The starting design was an 87-residue helical minibinder against a bacterial SUF system NifU family Fe-S cluster assembly protein. All structures and outcomes described here were predicted computationally, and none was measured in an experiment.

Target sequence: MSSNLDDMYREIILDHFRSPRGKKEVDRADISSDGQNPSCGDELSLQVEMDHDVLKDVHVSCRGCAISVASASMLAETIKGKSFEEVKALAETVKKMLKGEPTELPDDLGDIEALQGVRQFPVRIKCALLAWVTLVEGMKSYENGHAGHTTVSTEDGNGKTEK

Starting binder sequence: SPPLSREEFEELFRLLVMFFSIELEILAIDKGFTPEQVREFRRLFSVFVAREYERLRRLDLTEEELYREMDAGFRELQRAFLRKIGQ

Here is the predicted structure of the unmutated complex.
Amino acid sequence: MSSNLDDMYREIILDHFRSPRGKKEVDRADISSDGQNPSCGDELSLQVEMDHDVLKDVHVSCRGCAISVASASMLAETIKGKSFEEVKALAETVKKMLKGEPTELPDDLGDIEALQGVRQFPVRIKCALLAWVTLVEGMKSYENGHAGHTTVSTEDGNGKTEK
Amino acid sequence: SPPLSREEFEELFRLLVMFFSIELEILAIDKGFTPEQVREFRRLFSVFVAREYERLRRLDLTEEELYREMDAGFRELQRAFLRKIGQ
């Protein structure tokens, strides 16, 4: 029934769940952002250390379903060492992929490609998106010169900042 | 939405099996299944997949209907197994 590609994606997702990346704390949190998905109780915290325009190090702490944990882990491993502009473009591509919108998948997506099937599961889309919307909100605040902490929710209360 | 073509059905069914197998492994971890319990659950899942494939491929299902059928069946499999092992 399953293909070799499906088996590979399954094992990638399980590996990130069992051995999450981004567990080492950063020396300095230039970006600090929290996210939550009230529908399933997922919570995520991330901190990013910037070196000029490069995301030098990232720490993620995720409490949630396996898809949320795996997505956060893939985010941590994939954005480290990339420029701010590269990460902005990557996050946009990942969000489009998970929402099922047409997009070209770049060669450097890495393990994140394993999540593309999530678009078939509306309940799980928010789980996979949580880390990415949390990162984007933190990056927006940083870009606008705001120091400190941002908080985002995948649930929109009433015409709000939720993407 | 329109019923799935045969090729579309095959692809979507494969993807659903992959994601439900992930949920199976997570449930095993969350509930602390013994190795014997994990092996039994996997065997039951394989039987479930084979049975649902034969049943569902003969229906003119939309994408949403296929998802609902598989999800409902998988939830019942999970519940039945948890009852069987006393959880």

Helix 1 of the binder supplied most of the interface. Its F19 lay against target I67, G117, V118 and F121, and its I22 against target R10, I13 and L14. Around these hydrophobic contacts, salt bridges joined binder R14 to target D6, binder E23 to target R124, and binder E25 to target R10 and R18. From helix 2, Y53 reached target M1, and from helix 3, Y67 reached target F121.

## Candidate 1: Position 19

F to Y at position 19 added a hydroxyl to the helix 1 ring that touched target I67, G117, V118 and F121. The substitution was predicted to be tolerated, with no clear gain, so the starting design stayed. The tyrosine kept those contacts and hydrogen-bonded to the backbone of target V118, while binder Y67 reached target V123. The new bond may only have repaid the cost of taking the hydroxyl out of water.

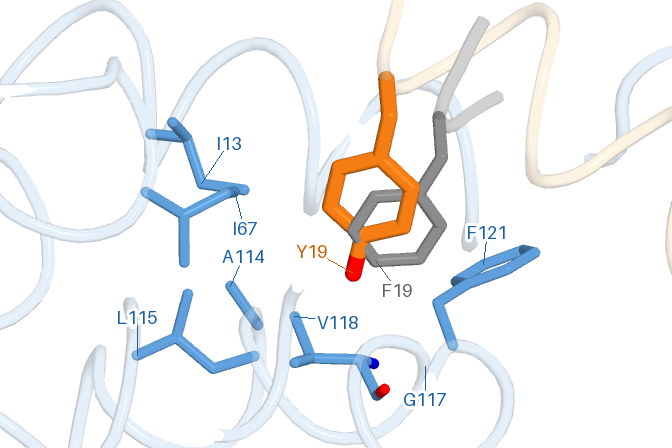
F to Y at position 19, with the old side chain gray, the new one orange and target residues, including I67, V118 and F121, blue. Only one of the repeated predictions is pictured each time, with dashes for its possible hydrogen bonds; the text goes by what most predictions agree on, which may be fewer bonds.

## Candidate 2: Position 22

I to V at position 22 shortened the helix 1 side chain resting on target R10, I13 and L14. The predicted effect was neutral, and the substitution was not kept. Valine touched the same residues, although binder E25 lost its salt bridge to target R18. Sharing isoleucine's branch near the backbone probably let valine fit the same surface.

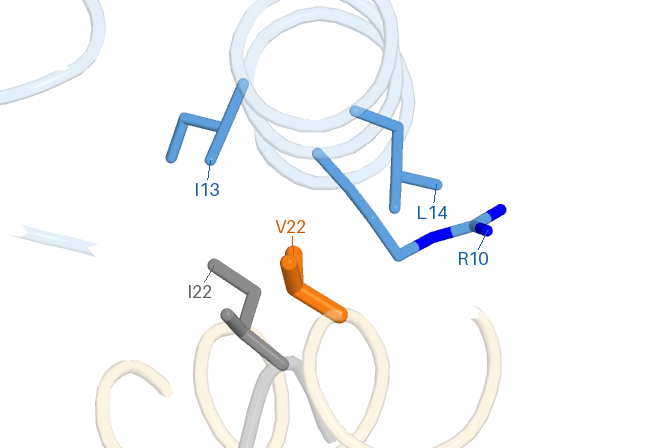
I to V at position 22, beside target R10, I13 and L14.

## Candidate 3: Position 67

Y to E at position 67 put an acid in place of the helix 3 ring that leaned on target F121. This was predicted to be strongly advantageous, and the candidate became the best design so far. Glutamate still touched F121 and added a salt bridge to target R124. It apparently served both neighbors, offering carbon atoms to the ring and a negative charge to the arginine.

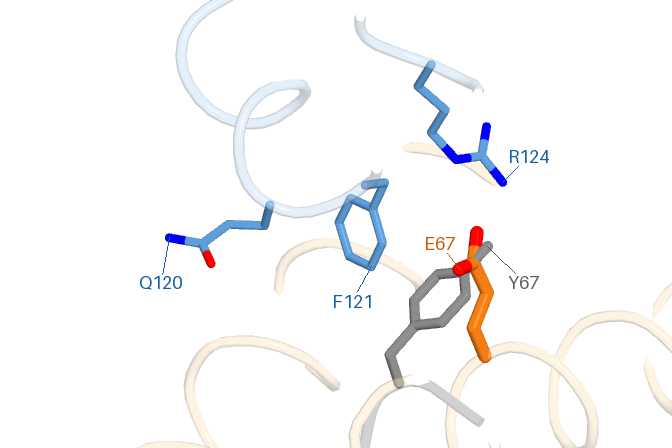
Y to E at position 67, with target Q120, F121 and R124.

## Candidate 4: Position 67

E to G at position 67 removed the side chain that now met target F121 and R124. The substitution was predicted to be severely damaging, so glutamate stayed. Glycine made no lasting contact, and binder F19 lost touch with target R124, though binder I26 reached target L14 and binder E63 reached target P122. Losing the salt bridge was a likely cause, and glycine's flexibility may also have loosened helix 3.

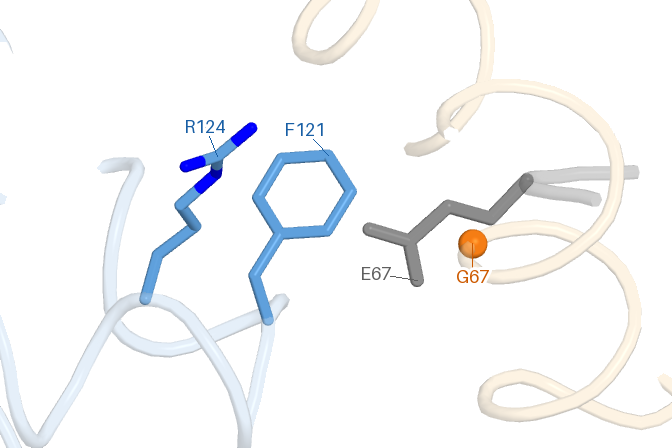
E to G at position 67, with target F121 and R124.

## Candidate 5: Positions 14 and 16

Helix 1 received R to M at position 14 and L to F at position 16. The arginine had touched target M1 and formed a salt bridge with target D6, while the leucine had touched target F121. Together they were predicted to be highly damaging and were dropped. The binder could no longer be placed reliably on the target. Lost charge pairing or crowding by the larger ring could have contributed, but the two were not separated.

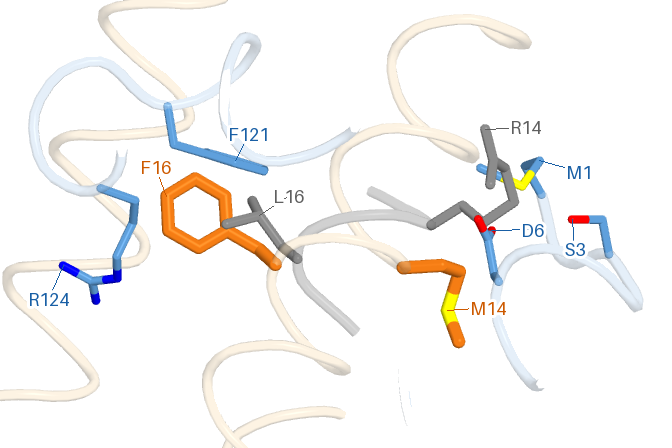
R to M at position 14 and L to F at position 16, with target M1, D6 and F121.

## Candidate 6: Positions 19 and 21

F to Y at position 19 was paired with S to E at position 21, also in helix 1. The phenylalanine had contacted target I67, G117, V118, F121 and R124, and the serine had grazed target R10. The pair was predicted to be damaging and was set aside.

Tyrosine again hydrogen-bonded to the backbone of target V118 but lost its packing against G117 and V118. Glutamate only brushed target S2 and R10. Binder E23 and E67 gained hydrogen bonds to the target backbone, while binder R14 packed less closely with target D6. Since tyrosine alone had been tolerated, suspicion fell on the glutamate or the combination, although that earlier test used a different parent design.

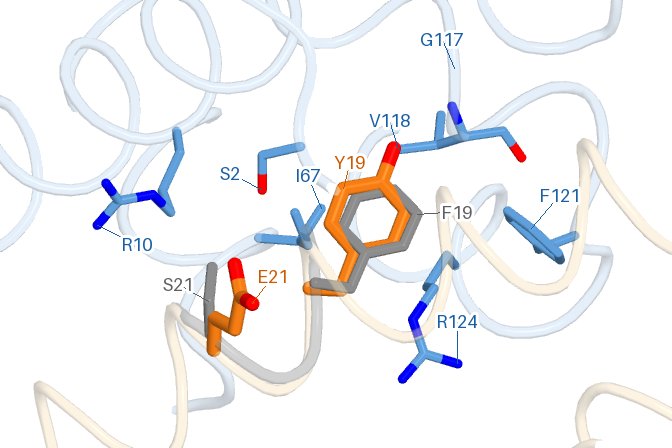
F to Y at position 19 and S to E at position 21, with target S2, R10, V118 and F121.

## Candidate 7: Position 22

I to L at position 22 moved the branch in the side chain contacting target R10, I13 and L14. The prediction was that this would be severely damaging, and isoleucine was retained. No dependable binding arrangement emerged. Given the tolerance for valine, this site probably cared more about branching near the backbone than about exact volume.

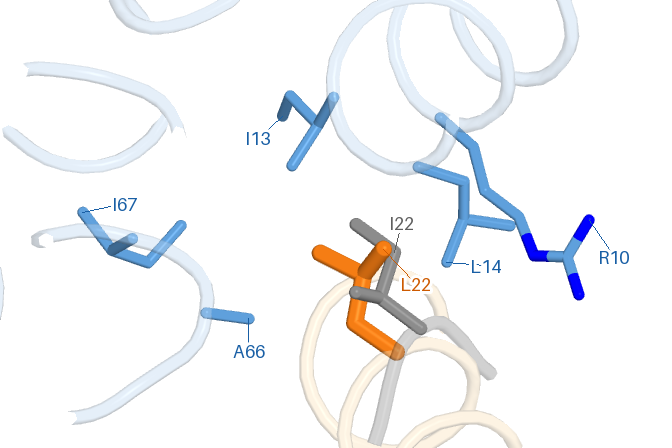
I to L at position 22, among target R10, I13, L14, A66 and I67.

## Candidate 8: Position 25

E to F at position 25 replaced a helix 1 acid that touched target L14 and formed a salt bridge with target R18. Predicted to be very damaging, the substitution was discarded. The binder's placement became uncertain, leaving no contacts to interpret. A bulky, uncharged ring was plausibly a poor partner for a patch flanked by target R10 and R18.

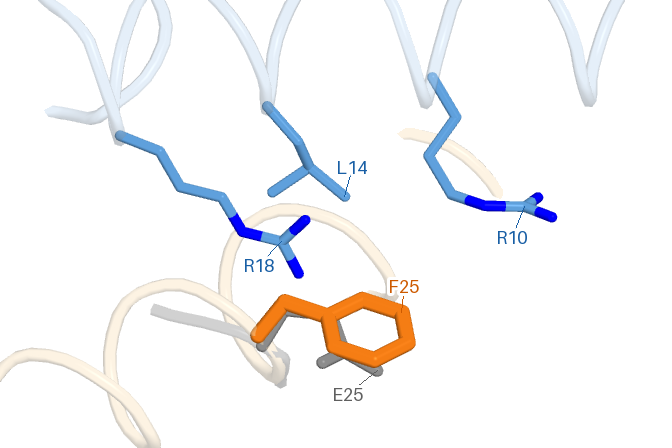
E to F at position 25, with target R10, L14 and R18.

## Candidate 9: Positions 20 and 53

This candidate combined F to P at position 20 in helix 1 with Y to F at position 53 in helix 2. The old phenylalanine had skimmed target R124, and the tyrosine had rested on target M1. The combination was predicted to be severely damaging and went no further. No trustworthy complex was obtained. Proline was the likelier cause because it interrupts a helix's backbone hydrogen bonds, but neither substitution was tried alone.

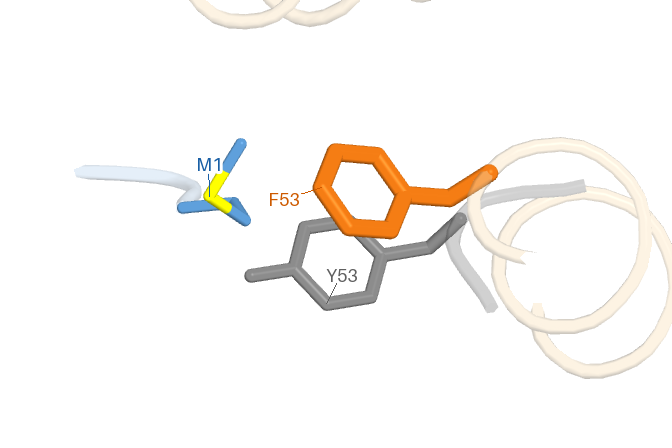
Y to F at position 53, beside target M1.

## Candidate 10: Positions 12 and 63

L to A at position 12 in helix 1 came with E to A at position 63 in helix 3. The leucine had lain against target Q120 and F121, which the glutamate scarcely reached. The pair was predicted to be strongly advantageous, and both alanines joined E67 in the best design so far.

Binder A12 touched only target F121, while A63 settled against both Q120 and F121. Binder E64 reached target P122, and binder E23 and E67 hydrogen-bonded to the backbones of target A66 and V123, respectively. Binder R14 lost packing with target D6 but kept the salt bridge. Smaller side chains may have let the target loop carrying Q120 and F121 sit closer.

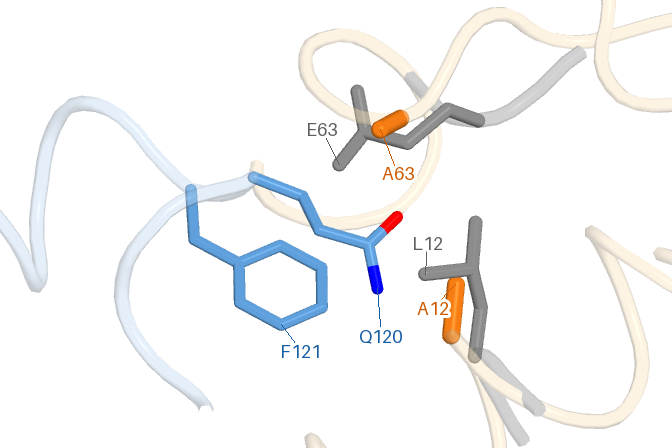
L to A at position 12 and E to A at position 63, with target Q120 and F121.

## Candidate 11: Position 19

F to H at position 19 placed a smaller, more polar ring where phenylalanine met target I67, G117, V118, F121 and R124. Histidine was predicted to be damaging and was not adopted. Of those contacts, it kept only I67. Binder M18 shifted from target R10 to Y9, and binder E25 and I26 picked up target R18 and L14, respectively. This largely nonpolar pocket seemed to need the fuller surface of a six-membered ring.

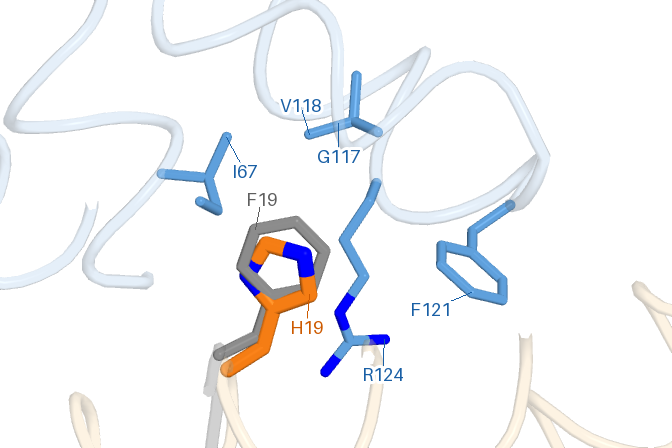
F to H at position 19, with target I67, G117, V118, F121 and R124.

## Candidate 12: Positions 14 and 26

R to D at position 14 and I to G at position 26 both altered helix 1. The arginine had touched target M1 and paired with target D6, and the isoleucine had contacted target F17 and A66. The predicted effect was damaging, so neither was carried forward.

Aspartate kept the M1 contact but lost the salt bridge, and glycine hardly reached F17. Binder E23 gained contact with target C65, and binder E25 a salt bridge with target R18. Repulsion from target D6 or a more flexible helix could each have accounted for the decline.

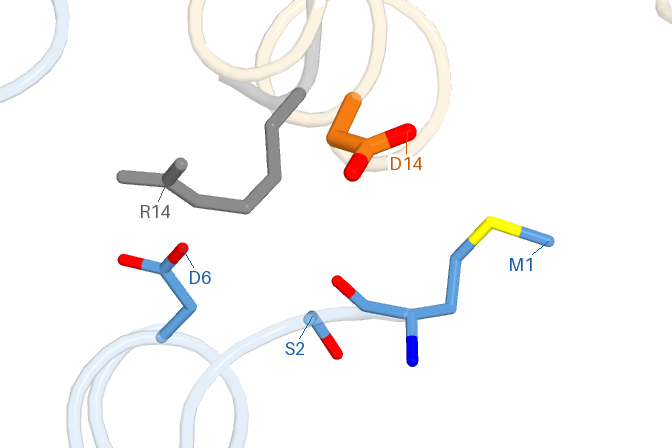
R to D at position 14, with target M1, S2 and D6.

## Candidate 13: Position 16

L to Y at position 16 enlarged a helix 1 side chain touching target F121. It was predicted to be highly damaging, and leucine remained. Tyrosine still met F121 and binder R14 regained packing with target D6, but binder F19 lost target R124 and binder E23 lost packing with target A66. The ring may have wedged the surfaces apart, consistent with the earlier pair that put phenylalanine here.

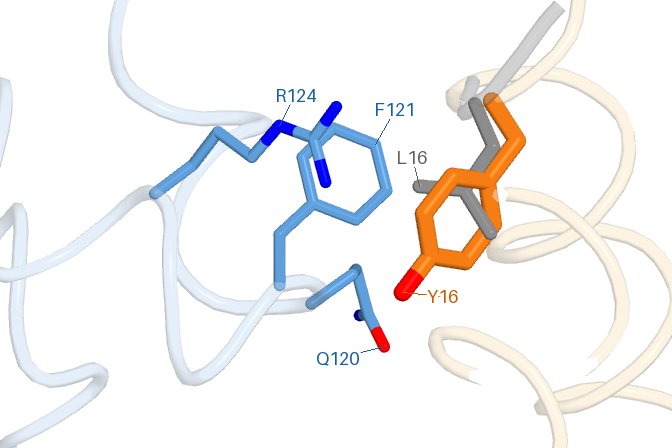
L to Y at position 16, with target Q120, F121 and R124.

## Candidate 14: Position 12

A to L at position 12 restored the starting residue where alanine touched target F121, leaving binder A63 in place. The reversal was predicted to be severely damaging, so alanine stayed. Leucine regained target Q120, but packing was lost between binder E23 and target A66 and between binder E64 and target P122. This isolated the value of A12, suggesting that extra bulk here hindered contacts elsewhere.

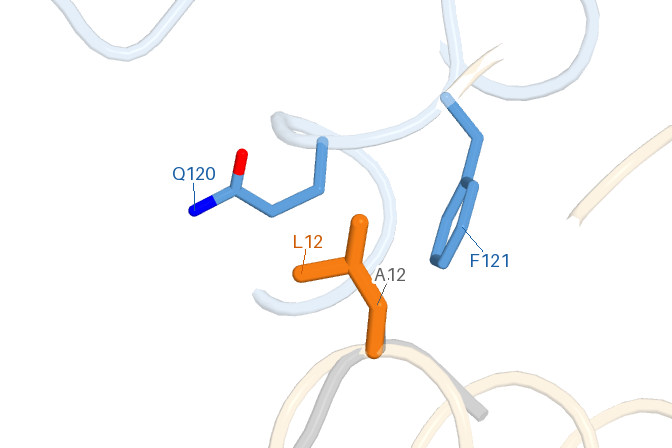
A to L at position 12, with target Q120 and F121.

## Candidate 15: Position 26

I to A at position 26 trimmed the helix 1 side chain contacting target F17 and A66. This was predicted to be advantageous and was kept. Alanine retained only F17, while binder F20 gained contact with target R124, binder E23 with target C65, and binder I29 with target R18. Alanine probably allowed a closer fit while supporting the helix better than glycine would, though glycine had only been tried alongside a charge reversal.

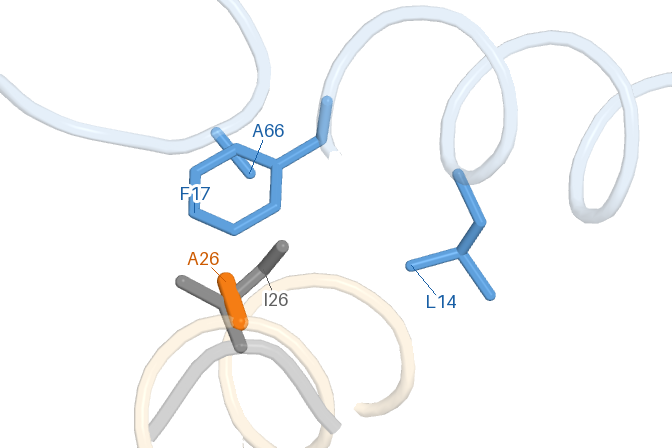
I to A at position 26, with target L14, F17 and A66.

## The resulting design and the target's preferences

Candidate 15 was the best overall, with a large predicted advantage over the start. It carried L to A at position 12, I to A at position 26, E to A at position 63 and Y to E at position 67.

Final binder sequence: SPPLSREEFEEAFRLLVMFFSIELEALAIDKGFTPEQVREFRRLFSVFVAREYERLRRLDLTAEELEREMDAGFRELQRAFLRKIGQ

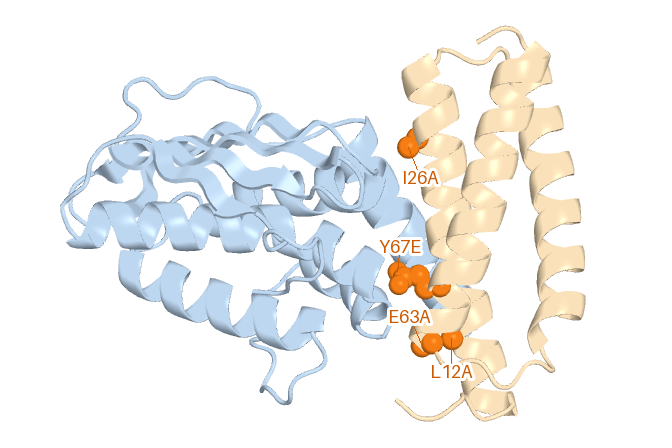
The final complex, with the target pale blue, the binder pale orange and side chains that differ from the start as orange spheres.

The predictions favored a hydrophobic center on helix 1: phenylalanine at position 19 against target I67, V118 and F121, leucine at 16 beside target F121, and isoleucine at 22 against target R10, I13 and L14. Tyrosine at 19 and valine at 22 were each tolerated in the starting design. Around that center, they favored complementary charges, most clearly binder E67 with target R124, along with binder E25 near target R10 and R18. Binder R14 paired with target D6, though its contribution was never isolated.

Alanine was preferred at binder positions 12 and 26, whereas alanine at 63 was only introduced as part of a pair. The predictions argued against leucine at 12 or 22, aromatic rings at 16 or 25, histidine at 19, glycine at 67 and, less directly, proline within helix 1.